# Fitting a nanobody to the edge of a thioredoxin sheet

An exposed β-strand offers backbone hydrogen bonds to any chain that lines up with it, but water already satisfies those groups well. A binder has to make the exchange worthwhile by covering nearby nonpolar surface and accommodating the surrounding charges. That is the problem posed by this site on a bacterial thiol reductase thioredoxin, where a strand runs between a helix and neighbouring loops.

Target sequence: MFQDFDPHRPEPARESVDAMKGPAVLEFGANWCPICQGAQPLIKAALDKHPEIEHIKVEDGKGKPLGRSYKVKLWPTLIFLKDGQEVARLVRPDNGGAIAKALAEL

Starting nanobody (VHH): QVQLQESGGGLVAAGGSLRLSCAASGNTSSINLMGWYRQAPGKERELVASIVGDVETNYADSVKGRFTISRDNAKNTVYLAMASLKPEDTAVYYCAAATGLLFVRGGRWTFDADYWGQGTQVTVSS

In silico complex, binder last:
């Protein structure tokens, strides 16, 4: 099912993300983005198999610094973090196998 | 199912320029990530530049500011414009394509290519 980005939730500071422990995935996108909408079932299905991985949905857009700090230009983009360090990224995922492969990097 | 054909290699003097092309043909619908690798004699193959869609680019530190990757989606063709060439850029350059996953290995960005081209030689004379 479609999972909403919350436009009222402030994005985390980059410093807070860099300090995180354990596996995490940042998902950058927007509710109005059709490609983001199409990817939601794939992303949900993949991450539901890994409840230990923190999944942070971040609304991106003009003036939003977290996406700029990761040089995100296309939506959705998944940033795969291990102890706050980016170890992989997947831009515009269109199949669950690609997401599963990226999760194996964690 | 996907064929990648490189062209544009050759011999060039240091400081010169070349433009490599890579045309993709066949069943290209799953190809989102394309890039250029190079392999110099006695060295491991390394990612030089990559592009997702036609906008999201990544470059090896050794080529930033000198090389530009671009993509013509209508022709399924990716380009590598190489300027200010140095003898250290001498290598076989390979086109590669995949579904869009980039990851870090040995401190460098790379991807697992699903398809490779045959390679084109670039030789930069001193």
């Amino acid at each position: 099912m479609f999972q909403d980005f919350d436009p009222h939730r402030p994005e985390p500071a980059r410093e807070s993300v860099d300090a995180m422990k354990g596996p995490a995935v940042l998902e950058f996108g927007a509710n109005w983005c059709p490609i983001c909408q199409g990817a939601q079932p794939l992303i949900k299905a993949a991450l539901d198999k890994h409840p230990e991985i923190e999944h942070i949905k971040v609304e991106d857009g003009k003036g939003k610094p977290l996406g700029r700090s990761y040089k995100v230009k296309l939506w959705p983009t998944l940033i795969f973090l291990k102890d706050g360090q980016e170890v992989a990224r997947l831009v515009r995922p269109d199949n669950g196998g690609a997401i599963a492969k990226a999760l194996a990097e964690l | 199912q996907v064929q990648l054909q490189e062209s544009g290699g050759g011999l060039v003097a240091a400081g010169g320029s070349l433009r490599l092309s890579c045309a993709a043909s066949g069943n290209t619908s799953s190809i989102n990530l394309m890039g250029w690798y190079r392999q110099a004699p006695g060295k491991e193959r390394e990612l030089v530049a990559s592009i997702v869609g036609d906008v999201e680019t990544n470059y090896a530190d050794s080529v930033k500011g000198r090389f530009t990757i671009s993509r013509d989606n209508a022709k399924n063709t990716v380009y590598l414009a190489m300027a200010s060439l140095k003898p250290e850029d001498t290598a076989v350059y390979y086109c590669a394509a995949a579904t869009g996953l980039l990851f870090v290995r040995g401190g460098r960005w790379t991807f697992d290519a699903d398809y490779w081209g045959q390679g084109t030689q670039v030789t930069v004379s001193s």

Every structure and outcome here is computed, and none has been tested by experiment. Numbering is sequential along each chain, with no antibody scheme, and residues belong to the nanobody unless labelled as the target's. Each design is made from the incumbent, the best design so far, and compared with it.

## CDR3 along the target strand

The first design makes the substitution L102→G in CDR3, where the leucine's backbone hydrogen-bonds to that of target R89. Predicted binding is much weaker, and the nanobody cannot be placed reliably. Glycine can form the same bond, so its extra flexibility may be what unsettles the pairing.

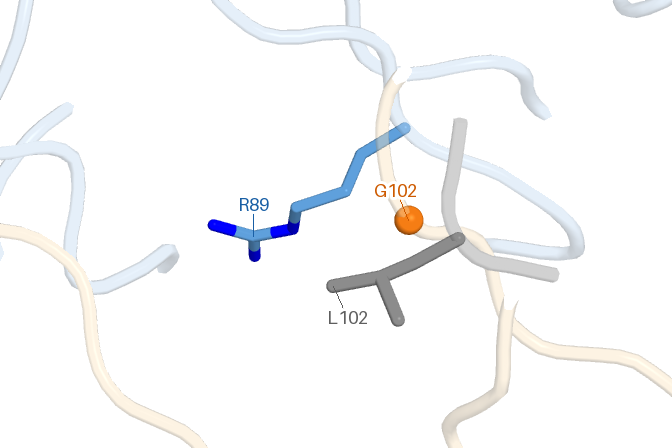
L102→G beside target R89, with the old side chain gray, the new one orange and target residues blue. Only one of the repeated predictions is pictured each time, with dashes for its possible hydrogen bonds; the text follows the consensus of the predictions, so the two can differ.

Next, T99→D, L101→W and W109→F come together. T99 grazes target A98, L101 nestles against target L90, K101 and A102, and W109 rests on target E86 and A88. The result is far weaker predicted binding, with no dependable arrangement of the complex. Tryptophan could crowd the space at 101, but any of the three might be responsible.

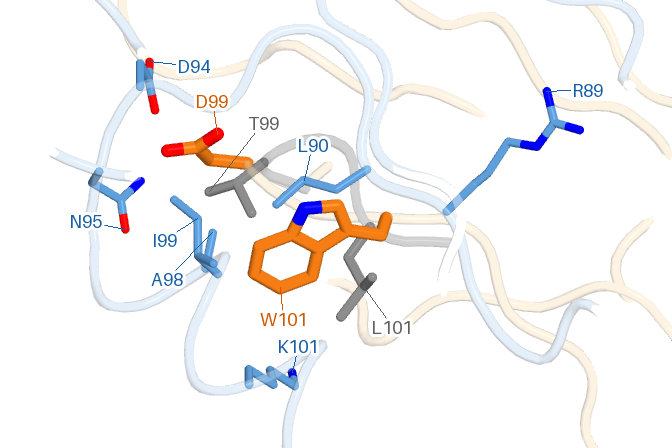
L101→W and T99→D among target R89, L90, D94, N95, A98, I99 and K101.

L102→F puts an aromatic ring on the residue that pairs with target R89. Predicted binding weakens. The backbone bond survives and the ring adds contact with that arginine, so the contacts alone do not explain the loss.

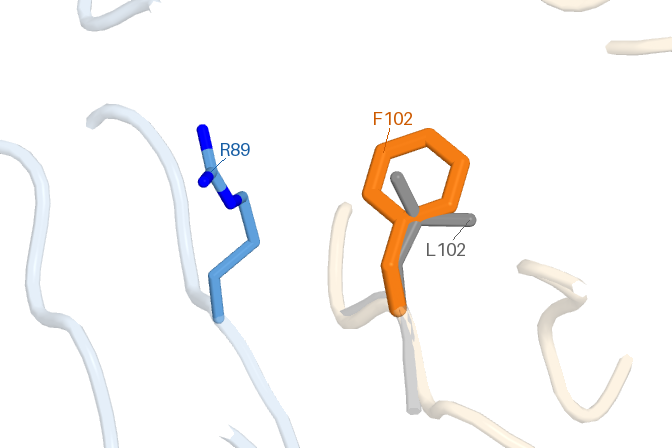
L102→F next to target R89.

G106→D adds a negative charge where glycine has no consistent contact with the target. Predicted binding is essentially unchanged, and the starting sequence remains the incumbent. The aspartate finds no lasting partner either, which probably explains its small effect.

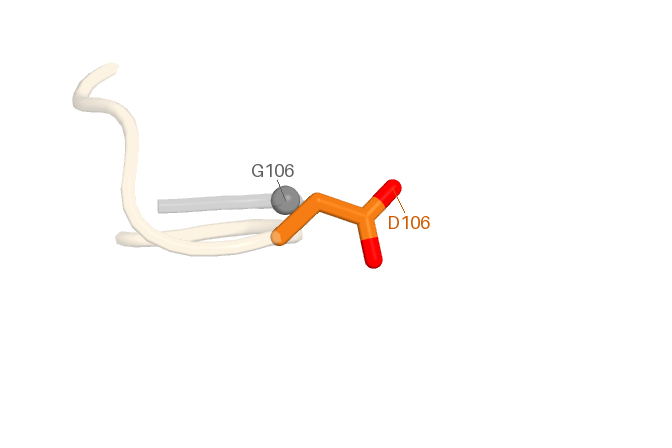
G106→D, with no target residue near enough to show.

Another design combines L102→W, F103→V and W109→F. L102 pairs with target R89, F103 lies against target A88 and E105, and W109 meets target E86 and A88. Predicted binding becomes much weaker, leaving no trustworthy structure to inspect. Enlarging one side chain while shrinking two may spoil the loop's fit, though their effects cannot be separated.

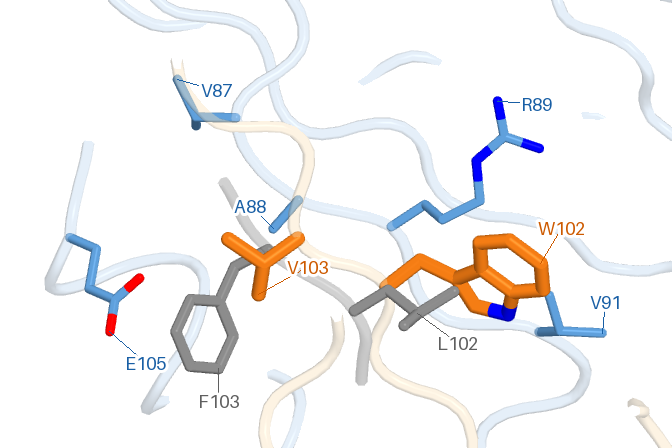
L102→W and F103→V with target V87, A88, R89, V91 and E105.

## CDR2 and CDR1 beside the strand

In CDR2, V52→I adds a carbon to a side chain that touches target V91. Predicted binding is stronger, and this design becomes the incumbent. Isoleucine keeps the same partner. It preserves valine's branched shape while reaching slightly farther, so it plausibly covers this nonpolar patch better.

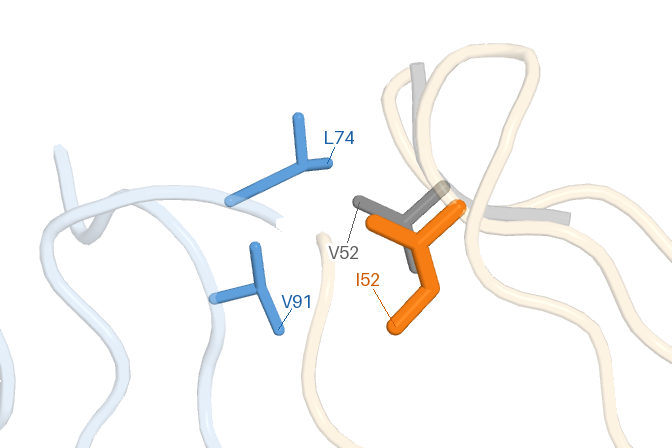
V52→I near target L74 and V91.

With I52 in place, L33→V shortens a CDR1 residue that has no regular contact with the target. This gives weaker predicted binding. Valine does not engage the target either, so the cause may be indirect, perhaps altered support for neighbouring N32, which hydrogen-bonds to the backbone of target V91.

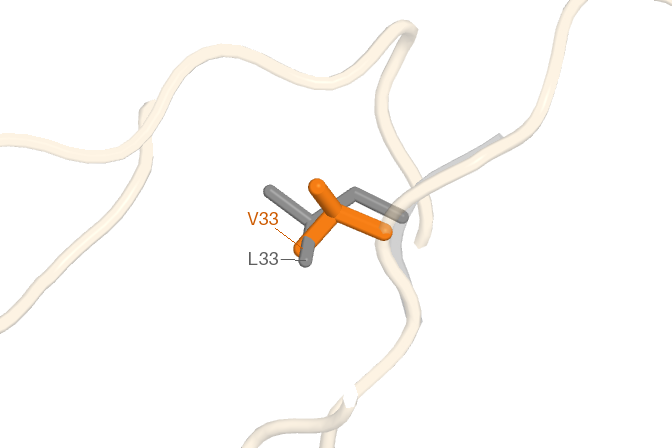
L33→V, with no target residue within drawing range.

## CDR3 between strand and helix

L101→I rearranges the side chain lodged between target L90 on the strand and target K101 and A102 on the helix. Predicted binding is far weaker, and the nanobody's position becomes uncertain. The two residues are equal in size and similarly greasy, which points to shape: isoleucine branches closer to the backbone and may fit this space poorly.

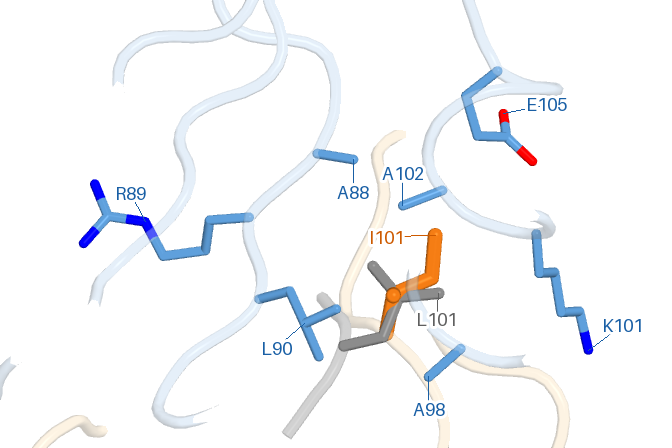
L101→I among target A88, R89, L90, A98, K101, A102 and E105.

L102→P changes the backbone partner of target R89 to proline. Much weaker predicted binding follows, without a reliable model of the complex. Proline lacks an amide hydrogen and restricts backbone angles, either of which could disrupt strand pairing. Since glycine and phenylalanine also fall short, leucine seems to offer a useful balance of size and backbone preference.

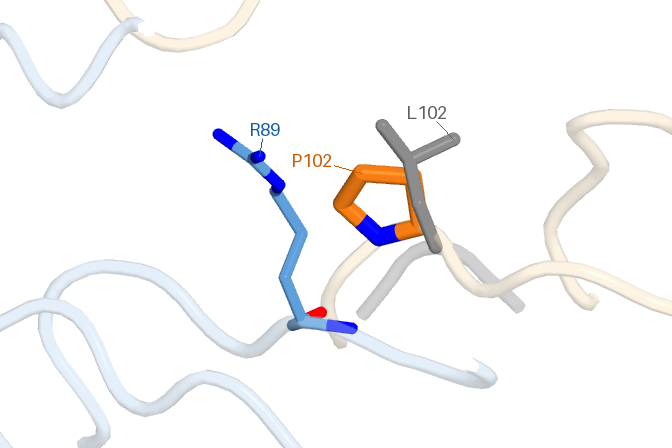
L102→P opposite target R89.

## CDR2 and the target loops

G53→D gives a side chain to a position that only brushes target L74. Predicted binding strengthens, and D53 joins I52 in the incumbent. The aspartate sits against target L74 and forms a salt bridge with target R92. A short acid seems well suited here, adding surface contact while bringing its charge within reach of the arginine.

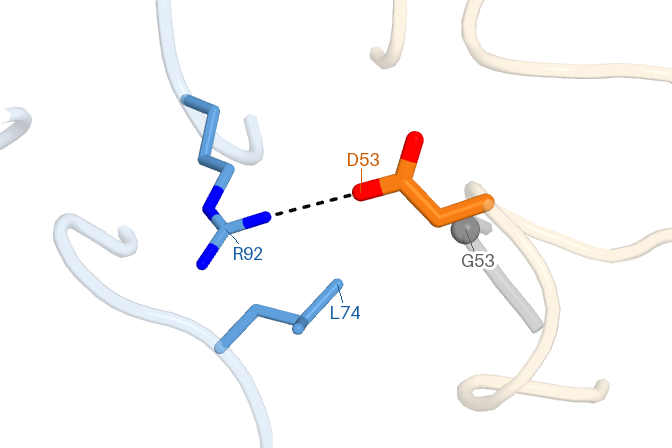
G53→D with target L74 and R92.

E56→V replaces the glutamate that forms a salt bridge with target R89. Predicted binding comes out weaker. V56 touches target L74 and V55 gains contact with target K73, but the salt bridge disappears, as does a backbone hydrogen bond between G100 and target V91. The added packing apparently cannot repay those polar losses.

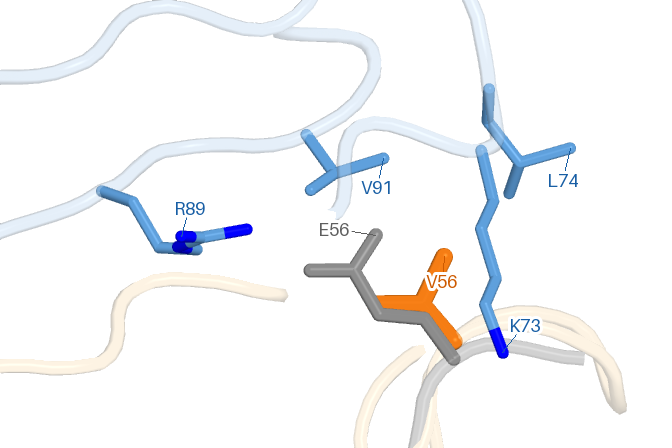
E56→V amid target K73, L74, R89 and V91.

## The strand and both its flanks

S30→Y, D53→W and L101→M span all three CDRs. S30 skims target D94, D53 engages target L74 and R92, and L101 contacts target L90, K101 and A102. Together they make predicted binding much weaker.

Y30 has no stable partner, and M101 keeps target L90 and A102 but loses target K101. W53 touches target L74 and V91 and hydrogen-bonds to the latter's backbone, giving up the salt bridge. Other CDR2 residues gain contacts, yet N32 and G100 lose their bonds to target V91, and F103 leaves target E105. The interface appears to shift unfavourably, with no single substitution clearly to blame.

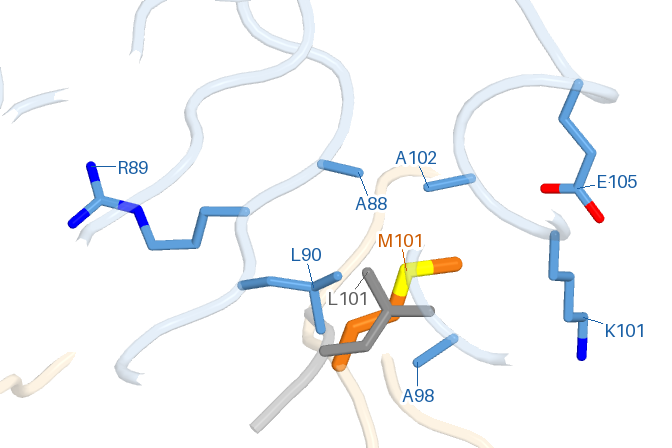
L101→M with target A88, R89, L90, A98, K101, A102 and E105.

On its own, L101→Y brings a ring and a hydroxyl into leucine's place against target L90, K101 and A102. Predicted binding is weaker than the incumbent's. Tyrosine keeps those partners, reaches target A88 and E105, and hydrogen-bonds to target E105 and the backbone of target K101. However, N32 and G100 again lose their bonds to target V91, and D112 loses its packing against target K101. The larger residue probably gains its contacts by displacing its neighbours.

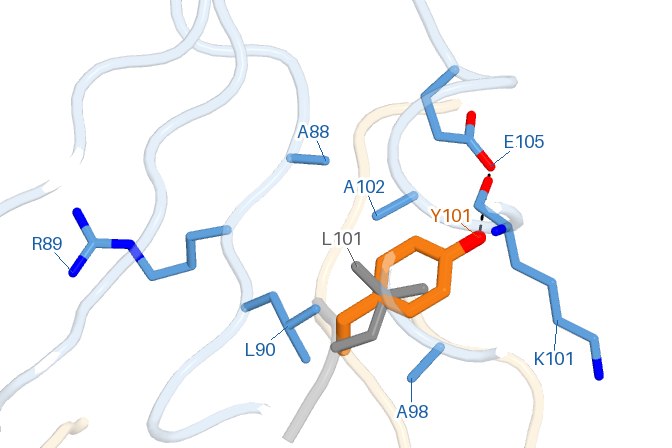
L101→Y surrounded by target A88, R89, L90, A98, K101, A102 and E105.

V104→L lengthens a residue that meets target V87 through both packing and a backbone hydrogen bond. The design shows stronger predicted binding and becomes the incumbent. Both interactions persist, while W109 moves from target A88 to target R89. Leucine's longer reach or the resettled tryptophan could account for the gain.

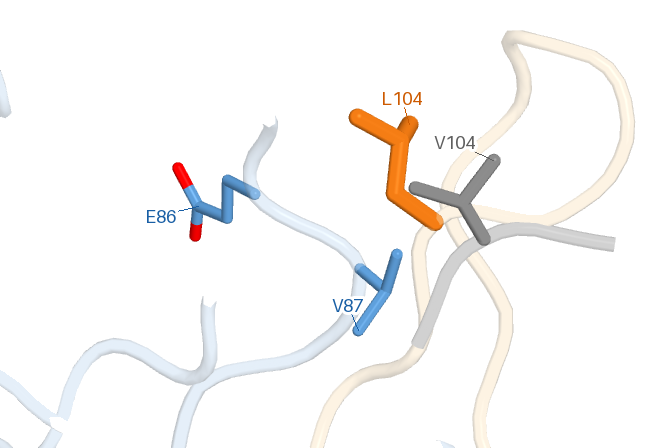
V104→L beside target E86 and V87.

N32→D, V55→A and L101→F are then combined. N32 bonds to the backbone of target V91, V55 leans on target K73 and L74, and L101 sits against target L90, K101 and A102. Predicted binding is far weaker, and no convincing placement emerges. Losing a hydrogen-bond donor, trimming a nonpolar contact and crowding position 101 are all possible causes.

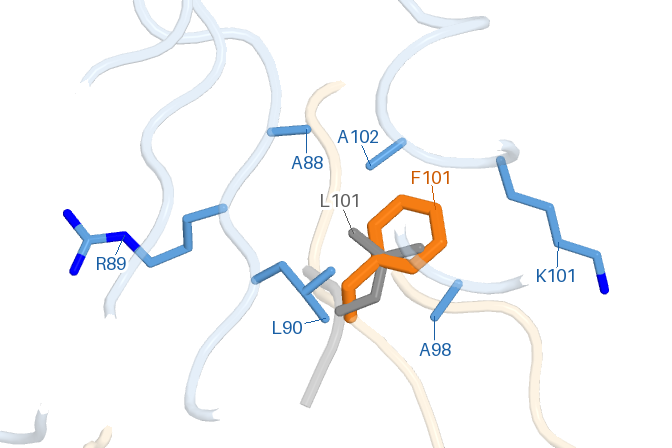
L101→F among target A88, R89, L90, A98, K101 and A102.

## The rim of the interface

N58→H, T99→S and G106→D alter the periphery. N58 and G106 have no persistent target contacts, while T99 lightly touches target D94, N95 and A98. Predicted binding is stronger, and all three are kept. S99 just grazes target A98, and H58 and D106 remain without steady partners, so the contacts offer no clear explanation. G106→D was neutral in an earlier background, but that does not establish which substitution helps here.

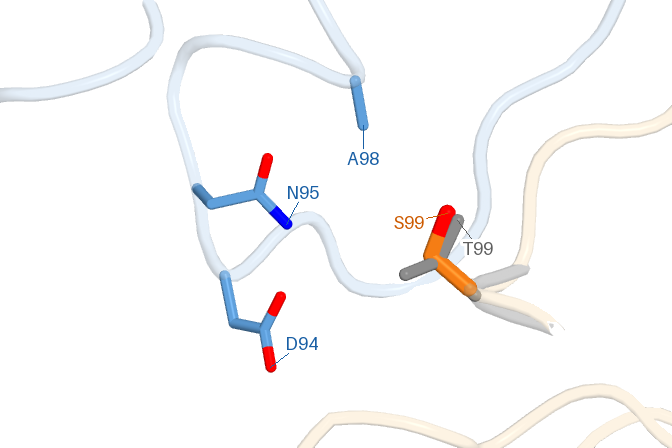
T99→S near target D94, N95 and A98.

## The interface as a whole

The best design overall carries V52→I, G53→D, N58→H, T99→S, V104→L and G106→D. Its predicted binding is much stronger than the starting nanobody's, and its interface is modelled with confidence.

Final sequence: QVQLQESGGGLVAAGGSLRLSCAASGNTSSINLMGWYRQAPGKERELVASIIDDVETHYADSVKGRFTISRDNAKNTVYLAMASLKPEDTAVYYCAAASGLLFLRDGRWTFDADYWGQGTQVTVSS

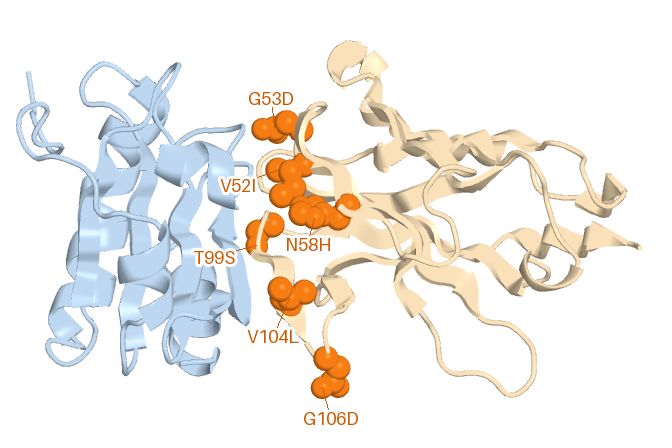
The final complex, with the target pale blue, the nanobody pale orange and side chains that differ from the start as orange spheres.

The predictions favor a binder that pairs with the target's strand. G100, L102 and L104 form backbone hydrogen bonds with target V91, R89 and V87 respectively, and N32 adds a bond to target V91. Leucine is the preferred side chain among those tried at 102 and 104, and also at 101, where it fits between strand and helix. F103 and W109 supply aromatic packing, though neither is varied alone.

Around this core, the predictions favor branched nonpolar residues near target L74 and V91, supplied by I52 and V55, and complementary charges. D53 pairs with target R92, E56 with target R89, D112 with target K101, and R105 with target E105.

The changes to avoid are glycine, proline or an aromatic ring at 102, β-branching or added bulk at 101, valine at 33, and trading the acid at 56 for nonpolar contact. Extra contacts are not enough in themselves: every design seen to give up hydrogen bonding to target V91 has weaker predicted binding, whatever it gains elsewhere.